# Shaping an antibody against a DjlA N-terminal domain protein

The target is a co-chaperone DjlA N-terminal domain-containing protein from Bacteroidales, possibly represented here by a single domain. The binder is an antibody Fv, with a heavy and a light chain.

Target sequence: MLKRDFIMVQIEELGKVLAQLFDIRHDSNDGKSASLIDTLYTSLKIDKHQALTMDLETLRIKLDQGDHAGLQRMELIAKTMLEESFHNSIEARALLTKAKDILTYIQKSDQTFSLERVELIDFISNLLKD

Starting design: VH: QVQLVQSGAEVKKPGSSVKVSCKASGGTSSSLFMHWVRQAPGQGLEYLGYIADSFDMENYNEKFKGRVTITADKSTSTAYMELSSLRSEDTAVYYCARFNPGLAFDRFAYWGQGTMVTVSS VL: DVVMTQSPLSLPVTLGQPASISCRSSQSLRILYYIYSLYWFQQRPGQSPRRLIYKASNRDSGVPDRFSGSGSGTDFTLKISRVEAEDVGVYYCMQVAHFPPTFGQGTKLEIK

Here is the predicted structure of the unmutated complex.
Amino acid sequence: MLKRDFIMVQIEELGKVLAQLFDIRHDSNDGKSASLIDTLYTSLKIDKHQALTMDLETLRIKLDQGDHAGLQRMELIAKTMLEESFHNSIEARALLTKAKDILTYIQKSDQTFSLERVELIDFISNLLKD
Amino acid sequence: QVQLVQSGAEVKKPGSSVKVSCKASGGTSSSLFMHWVRQAPGQGLEYLGYIADSFDMENYNEKFKGRVTITADKSTSTAYMELSSLRSEDTAVYYCARFNPGLAFDRFAYWGQGTMVTVSS
Amino acid sequence: DVVMTQSPLSLPVTLGQPASISCRSSQSLRILYYIYSLYWFQQRPGQSPRRLIYKASNRDSGVPDRFSGSGSGTDFTLKISRVEAEDVGVYYCMQVAHFPPTFGQGTKLEIK
């Protein structure tokens, strides 16, 4: 199996988990959301505390995992933090702040425009003002 | 759901300016991230620019450099697009839109009803 | 600017039959690994555009499942499995991977 085939499979599977999280964003099913979030962190080989506390360059290097997909994995982490913020009111501000910082870092590091990332940063910025 | 309601049709002379408004209502967010797109009669769609109101960022299609200004007013939930130095080629329906990219948002795109701007002598 | 080329530009279809619209970009629309920033819109006569598909293959809410999108890189396709009378209109692809976003020329779908 080529490296790109493995990355494609990982991104596709984690995207499905994120879609499930999105679908239950406003549900009170805390057990299901916690399981899906744990799956995302486990699959990305990072724990939540590391993700929240690492500086962005160190986080990118850790998430590169030798295949240079660090920026994509950072985006998955940011989306995971966004979804967790709807189920974890105690840490919501910290999660949203880090998610915004991660996406802003990706925006500065990626040479291609991403309209979707710009809109996501704006969405999180509005959540932080509430 | 979000609803985008635009100002009414306008007839303008060449060399003047037009300012189209787009009022957002509904939904649970006060975000005024807004795209602007136009469509000349019988023609395709053309992108003008966007505003990301939450962090004071705008971006404009270079084709309209110096002529287009996009702003937002959160107190009235209204975005604006102003096009100056109007030409007959600027005759078009002007739309505001919010695309919402999926996964982190509602899975809906929203468009205003359009504002016809006619530029004629 | 990225050029978006649609084919065909005119598409007469018999009710109940499938329809297929091609969209090709002058540059790759991949923004990160395997994510393609391409939208499909439908514009019925006299109406504002309505998004059908985001990220090349994901249907918007409320879009009938007879609409599907596929493709990667520079080549993308919108399919309608069984055309209905309300499907009459102009269909546009739009890339959002490169600034400025750009649209295809449009494909006018008509019932013959």

The site is mostly helical. The heavy chain lies along the target helix bearing Leu115, Val118, Glu119 and Asp122, while the light chain reaches Phe113 and an N-terminal helix bearing Arg4, Ile7 and Met8.

Binder residues are always labelled heavy or light, and unlabelled residues belong to the target. Numbering is sequential along each chain. All structures and binding outcomes here are computed, not measured. Each step alters the working design, meaning the best so far.

## Heavy CDR-H2 and light CDR-L1

Step 1 puts glycine in place of heavy Tyr50, which rests against Phe113 and Val118, and valine in place of light Ile31, which grazes the loop around Phe113. The predicted effect on binding is strongly negative. No reliable pose emerges, though loss of the tyrosine's broad packing surface is a plausible cause. The starting design stays.

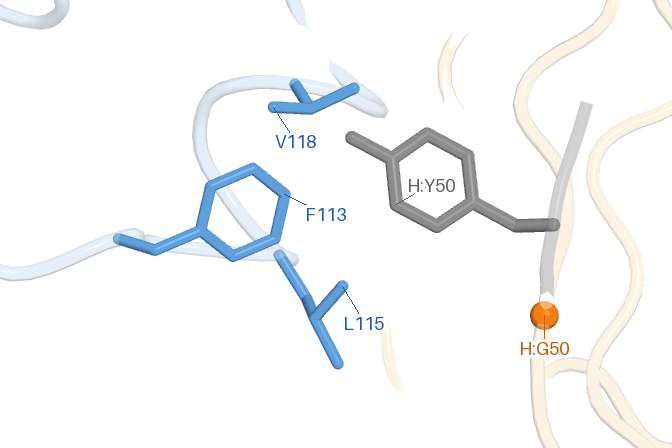
Glycine in place of heavy Tyr50 near Phe113, Leu115 and Val118, with the old side chain gray, the new residue orange and the target blue. In every panel, a dashed line is a polar contact in that particular model; the text counts only contacts that most of the models share.

Step 2 puts isoleucine in place of heavy Phe55, which contacts Ile121 and Asp122, and glutamate in place of light Tyr34, which covers Arg4, Ile7 and Met8 and hydrogen-bonds to the Arg4 backbone. With this pair, predicted binding goes up, and both enter the working design. Heavy Ile55 keeps Ile121, and light Glu34 touches Met8. The backbones of heavy Asp53 and heavy Ile55 gain hydrogen bonds to Asp122, while the heavy Ser54 side chain loses its own. The smaller isoleucine may let the loop settle around that carboxylate, but either replacement could be responsible.

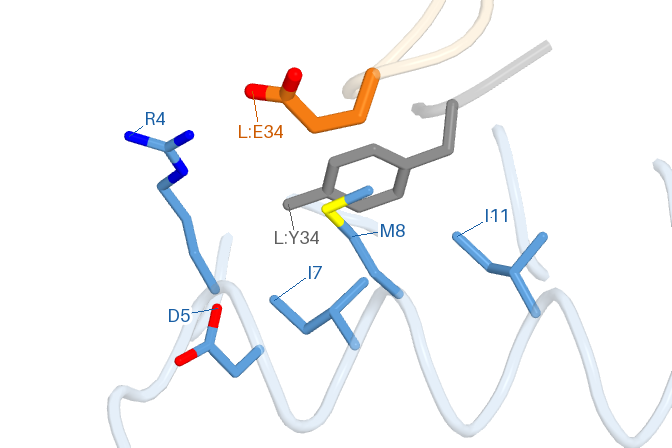
Glutamate in place of light Tyr34, near Arg4, Ile7 and Met8.

## Around Val118 and the N-terminal helix

Step 3 puts leucine in place of heavy Phe33, which lies across Val118, Glu119 and Asp122, and proline in place of light Tyr33, which meets Arg4 and Ile7. Relative to the working design, the pair makes the modelled interaction weaker and is dropped. The pose shifts, with leucine keeping the ring's partners and proline only brushing Ile11. Lost packing and a constrained light-chain backbone are likely costs.

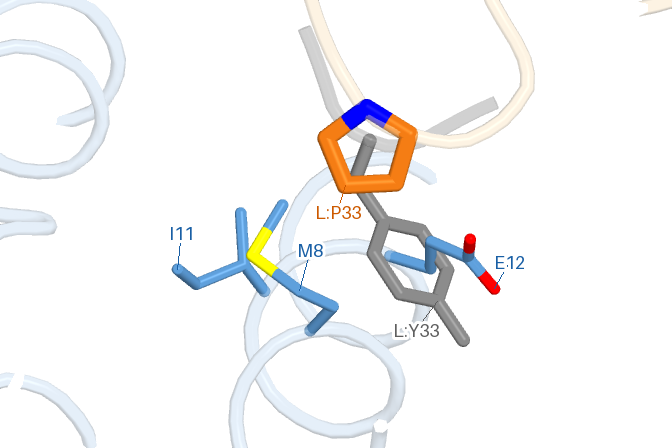
Proline in place of light Tyr33, near Met8, Ile11 and Glu12, with the old binder overlaid on the new pose.

Step 4 puts leucine in place of heavy Ala52, which sits against Asp122, and glycine in place of heavy Leu103, which skims Arg25 and Leu120. For this variant, predicted binding strength shrinks sharply, so neither is kept. The new leucine also reaches Val118 and Ile121, while glycine makes no lasting contact. The binder moves, breaking hydrogen bonds from heavy His35 to Glu119 and heavy Asp53 to Asp122. The added bulk may pry it out of position.

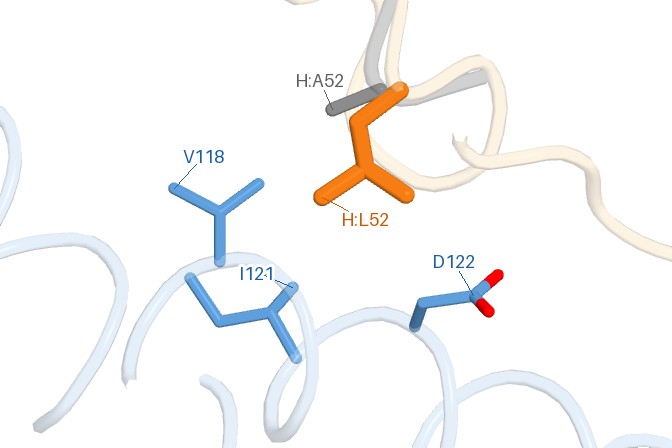
Leucine in place of heavy Ala52, near Val118, Ile121 and Asp122, with the old binder overlaid on the new pose.

Step 5 puts tryptophan in place of heavy Phe33, over Val118, Glu119 and Asp122, and glutamate in place of heavy Gly102, which just reaches Phe22 and Arg25. The computed effect on binding is strongly negative, and both are discarded. With no dependable pose, contacts cannot explain why. The indole may be too large, or the loop may need glycine's flexibility.

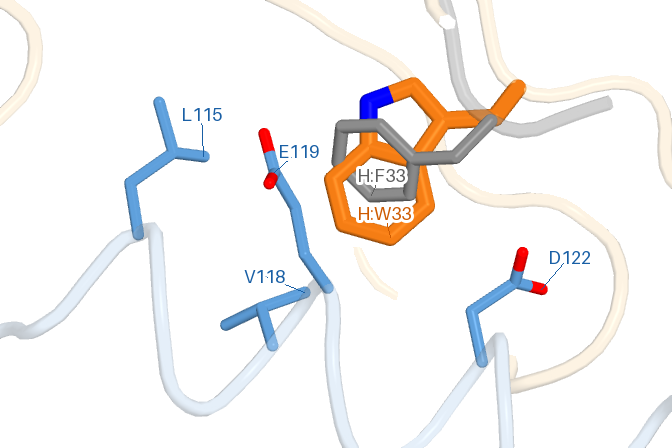
Tryptophan in place of heavy Phe33, near Val118, Glu119 and Asp122.

Step 6 puts isoleucine in place of light Tyr33, against Arg4 and Ile7, and phenylalanine in place of light Ala97, which grazes Phe113. With these, predicted binding goes down, and the working design stands. Phenylalanine reaches Thr112, while isoleucine keeps Arg4 but loses Ile7. As in step 3, removing the tyrosine may leave the N-terminal helix less well covered.

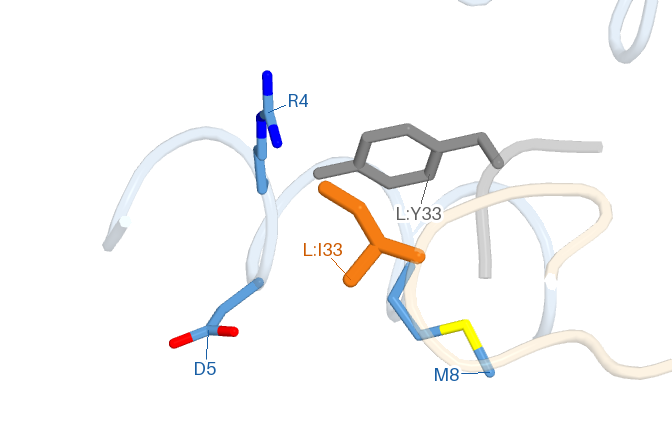
Isoleucine in place of light Tyr33, near Arg4, Asp5 and Met8, with the old binder overlaid on the new pose.

## The Phe123 edge and the CDR3 loops

Step 7 puts tyrosine in place of heavy Ser29, which touches Phe123, and glycine in place of heavy Asn100, which meets Glu119 through packing and a backbone hydrogen bond. Relative to the working design, the predicted interaction is neither clearly stronger nor weaker, and the pair is not adopted. Tyrosine hydrogen-bonds to Arg25 and His26 and lies against His26, Phe86, Phe123 and Leu127. Glycine keeps only the backbone bond. Gains and losses may cancel, or these edge contacts may be worth little.

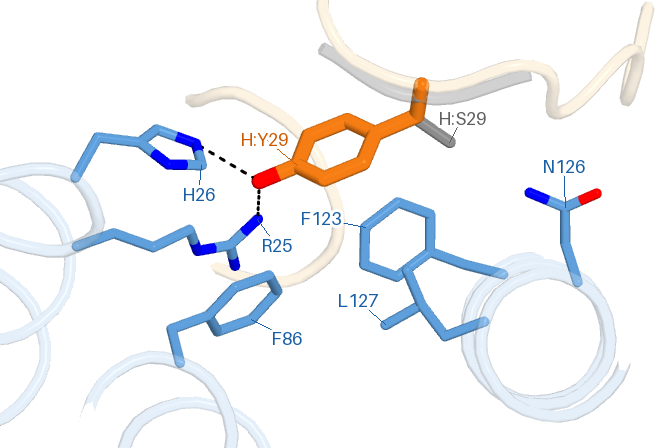
Tyrosine in place of heavy Ser29, near Arg25, His26, Phe86 and Phe123.

Step 8 puts isoleucine in place of heavy Arg107, which leans on Phe22 and forms a salt bridge with Asp23, and phenylalanine in place of light Val96, which contacts Leu115. For this variant, expected binding strength shrinks, and both are set aside. Phenylalanine still meets Leu115, but isoleucine scarcely reaches Phe22 and cannot pair with Asp23. The missing salt bridge is the likeliest cost.

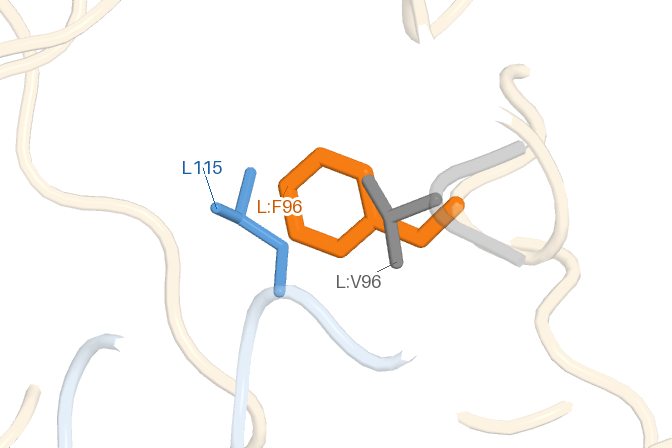
Phenylalanine in place of light Val96, beside Leu115.

Step 9 puts leucine in place of heavy Ser54 and arginine in place of heavy Leu103. The serine nestles against Asp122, Ser125 and Asn126, with backbone hydrogen bonds to Asp122 and Lys129, while heavy Leu103 skims Arg25 and Leu120. The predicted effect on binding is negative, so neither stays. In a shifted pose, heavy Leu54 retains Ser125 and Asn126, and arginine only brushes Phe22 and Phe123. Heavy positions 53 to 55 lose their backbone bonds to Asp122, again suggesting that this loop has little spare room.

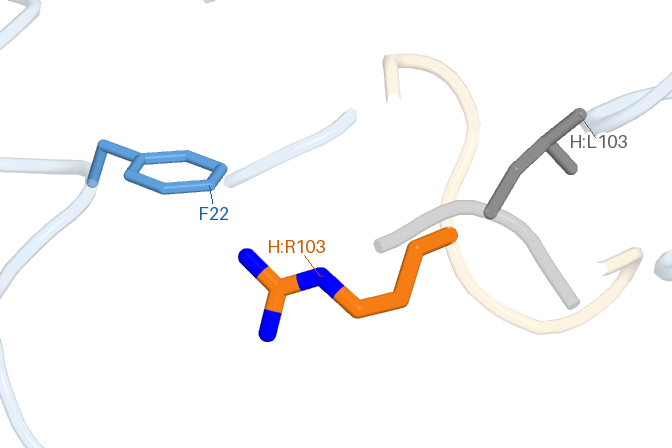
Arginine in place of heavy Leu103, near Phe22, with the old binder overlaid on the new pose.

Step 10 puts isoleucine in place of heavy Ser29, beside Phe123, and glycine in place of light Phe99, which rests on Phe113. Modelled binding goes down, and the pair is rejected. Isoleucine finds no stable partner, glycine hardly reaches Phe113, and heavy Ile55 loses Ile121. Removing the contact between aromatic rings probably contributes.

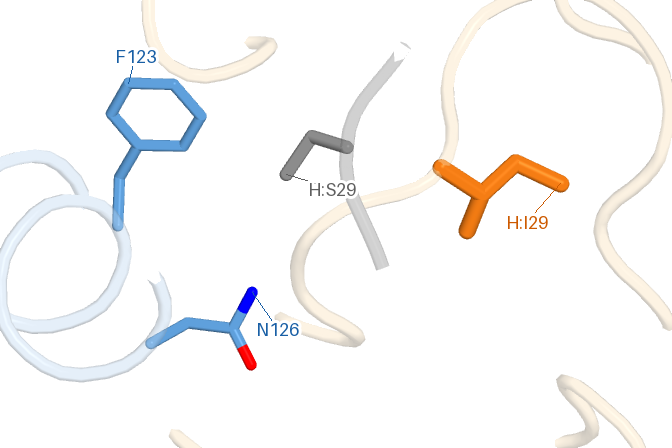
Isoleucine in place of heavy Ser29, near Phe123 and Asn126.

## The Leu115 to Asn126 helix and its neighbors

Step 11 puts phenylalanine in place of both heavy Pro101, which grazes Glu116, and light Leu32, which contacts Leu71, Gln72 and Glu75. Relative to the working design, the pair makes the predicted interaction stronger, and both are carried forward. Heavy Phe101 spreads over Leu115, Glu116 and Glu119, with a backbone hydrogen bond to Glu119. Light Phe32 bridges Ile7, Ile11 and Gln72, and light Ile35 gains Met8, although light Tyr39 loses Glu116. Both rings plausibly bury more nonpolar surface, but their contributions cannot be separated.

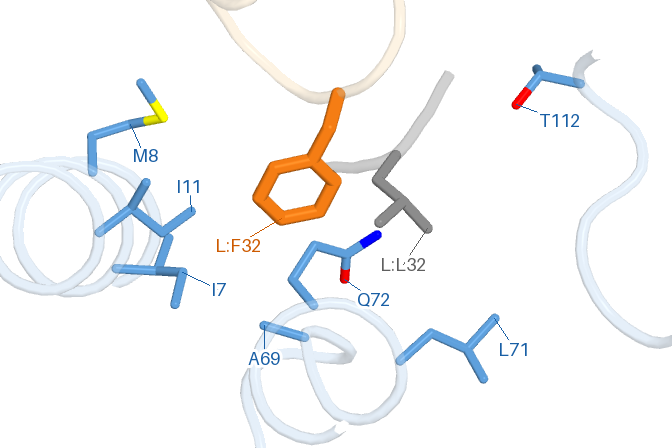
Phenylalanine in place of light Leu32, near Ile7, Ile11 and Gln72.

Step 12 puts arginine in place of both heavy Tyr50, now against Leu115 and Val118, and heavy Ile55, which contacts Ile121 and Asp122. For this variant, computed binding strength shrinks greatly, and the working design is unchanged. Heavy Arg50 forms a salt bridge with Asp122, but heavy Arg55 has no settled contact, and heavy CDR-H1 loses contacts with Asp122, Phe123 and Asn126. Charge pairing apparently cannot replace hydrophobic packing here, even on an acidic helix.

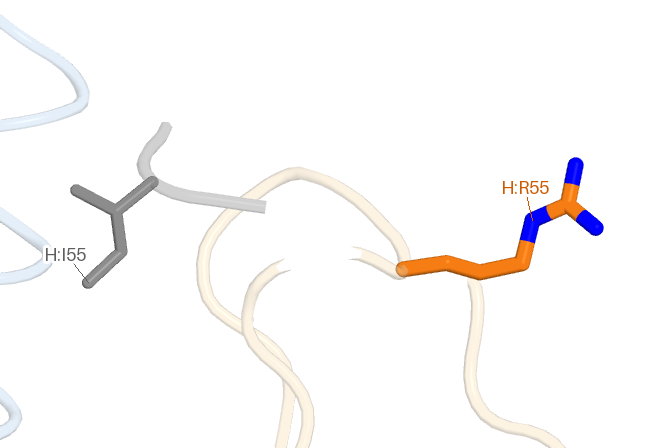
Arginine in place of heavy Ile55, with the old binder overlaid on the new pose and no target residue near enough to draw.

Step 13 puts leucine in place of heavy Ser31, which hydrogen-bonds to Asp122, and tyrosine in place of heavy Phe33, across Val118, Glu119 and Asp122. The predicted effect on binding is roughly neutral, and neither is adopted. Leucine lies against Asp122, Phe123 and Asn126, while tyrosine retains only Glu119. The new packing may offset what is lost.

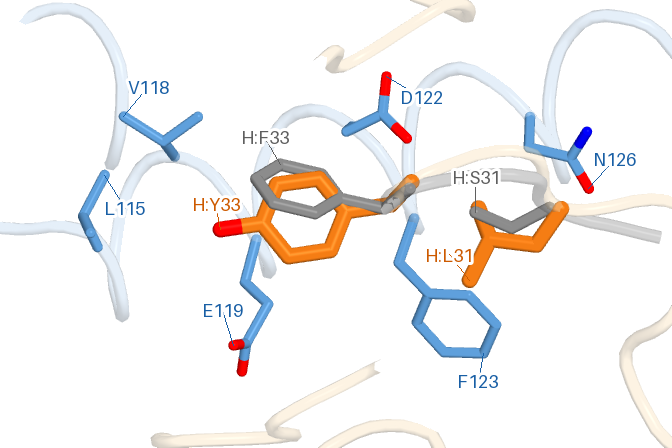
Tyrosine in place of heavy Phe33 and leucine in place of heavy Ser31, near Glu119, Asp122, Phe123 and Asn126.

Step 14 puts tyrosine in place of heavy Ala104, which touches Leu120 and makes a backbone hydrogen bond to Arg25, and glycine in place of light Glu34, which by now forms a salt bridge with Arg4. Predicted binding goes down, so both are dropped. Tyrosine hydrogen-bonds to Lys79 and Glu116 and covers Leu120 and Phe123, while glycine merely skims Met8 and Glu12. Losing the links to Arg4 and Arg25 seems to outweigh these additions.

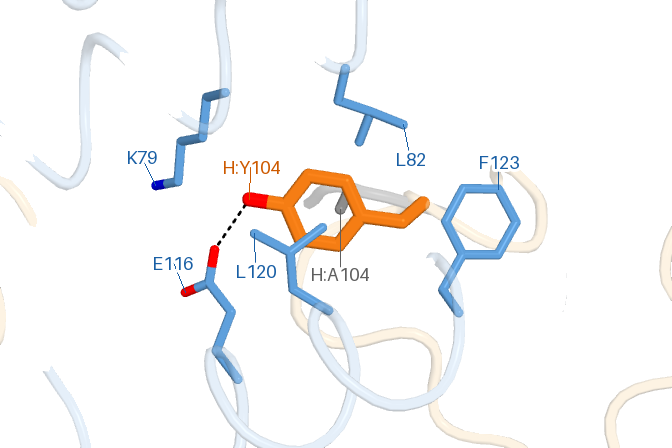
Tyrosine in place of heavy Ala104, near Lys79, Glu116, Leu120 and Phe123.

## The whole interface

The best design carries heavy Ile55, heavy Phe101, light Phe32 and light Glu34, and is predicted to bind far better than the start, with a confidently modelled interface.

Final design: VH: QVQLVQSGAEVKKPGSSVKVSCKASGGTSSSLFMHWVRQAPGQGLEYLGYIADSIDMENYNEKFKGRVTITADKSTSTAYMELSSLRSEDTAVYYCARFNFGLAFDRFAYWGQGTMVTVSS VL: DVVMTQSPLSLPVTLGQPASISCRSSQSLRIFYEIYSLYWFQQRPGQSPRRLIYKASNRDSGVPDRFSGSGSGTDFTLKISRVEAEDVGVYYCMQVAHFPPTFGQGTKLEIK

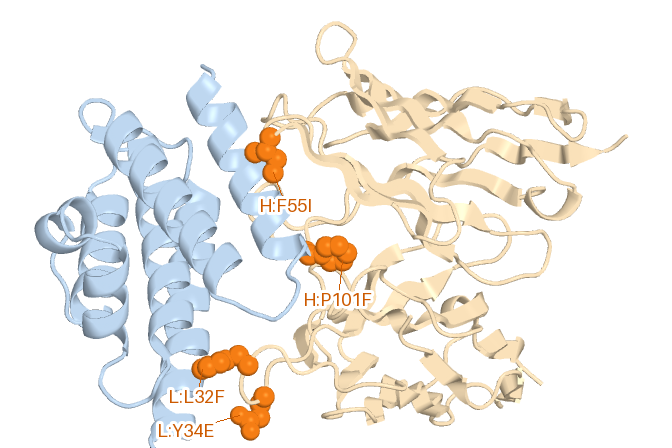
The final complex, with the target pale blue, the binder pale orange and side chains that differ from the start as orange spheres.

The predictions favor aromatic cover from Phe113 to Glu119, supplied by heavy Phe33, heavy Tyr50, heavy Phe101 and light Phe99. Near Ile121 and Asp122, they favor small residues at heavy positions 52 and 54 and a compact hydrophobic one at heavy position 55, leaving the backbone able to hydrogen-bond. The N-terminal helix appears to suit rings at light positions 32 and 33. Charges are favored where they meet partners at the rim, with heavy Arg107 at Asp23 and light Glu34 at Arg4.

The predictions disfavor crowding heavy CDR-H2, putting arginines on the hydrophobic patch, and stripping away these rings or salt bridges. Extra contacts alone do not ensure a predicted gain. Because every replacement comes with a partner, each preference for a single position remains an inference.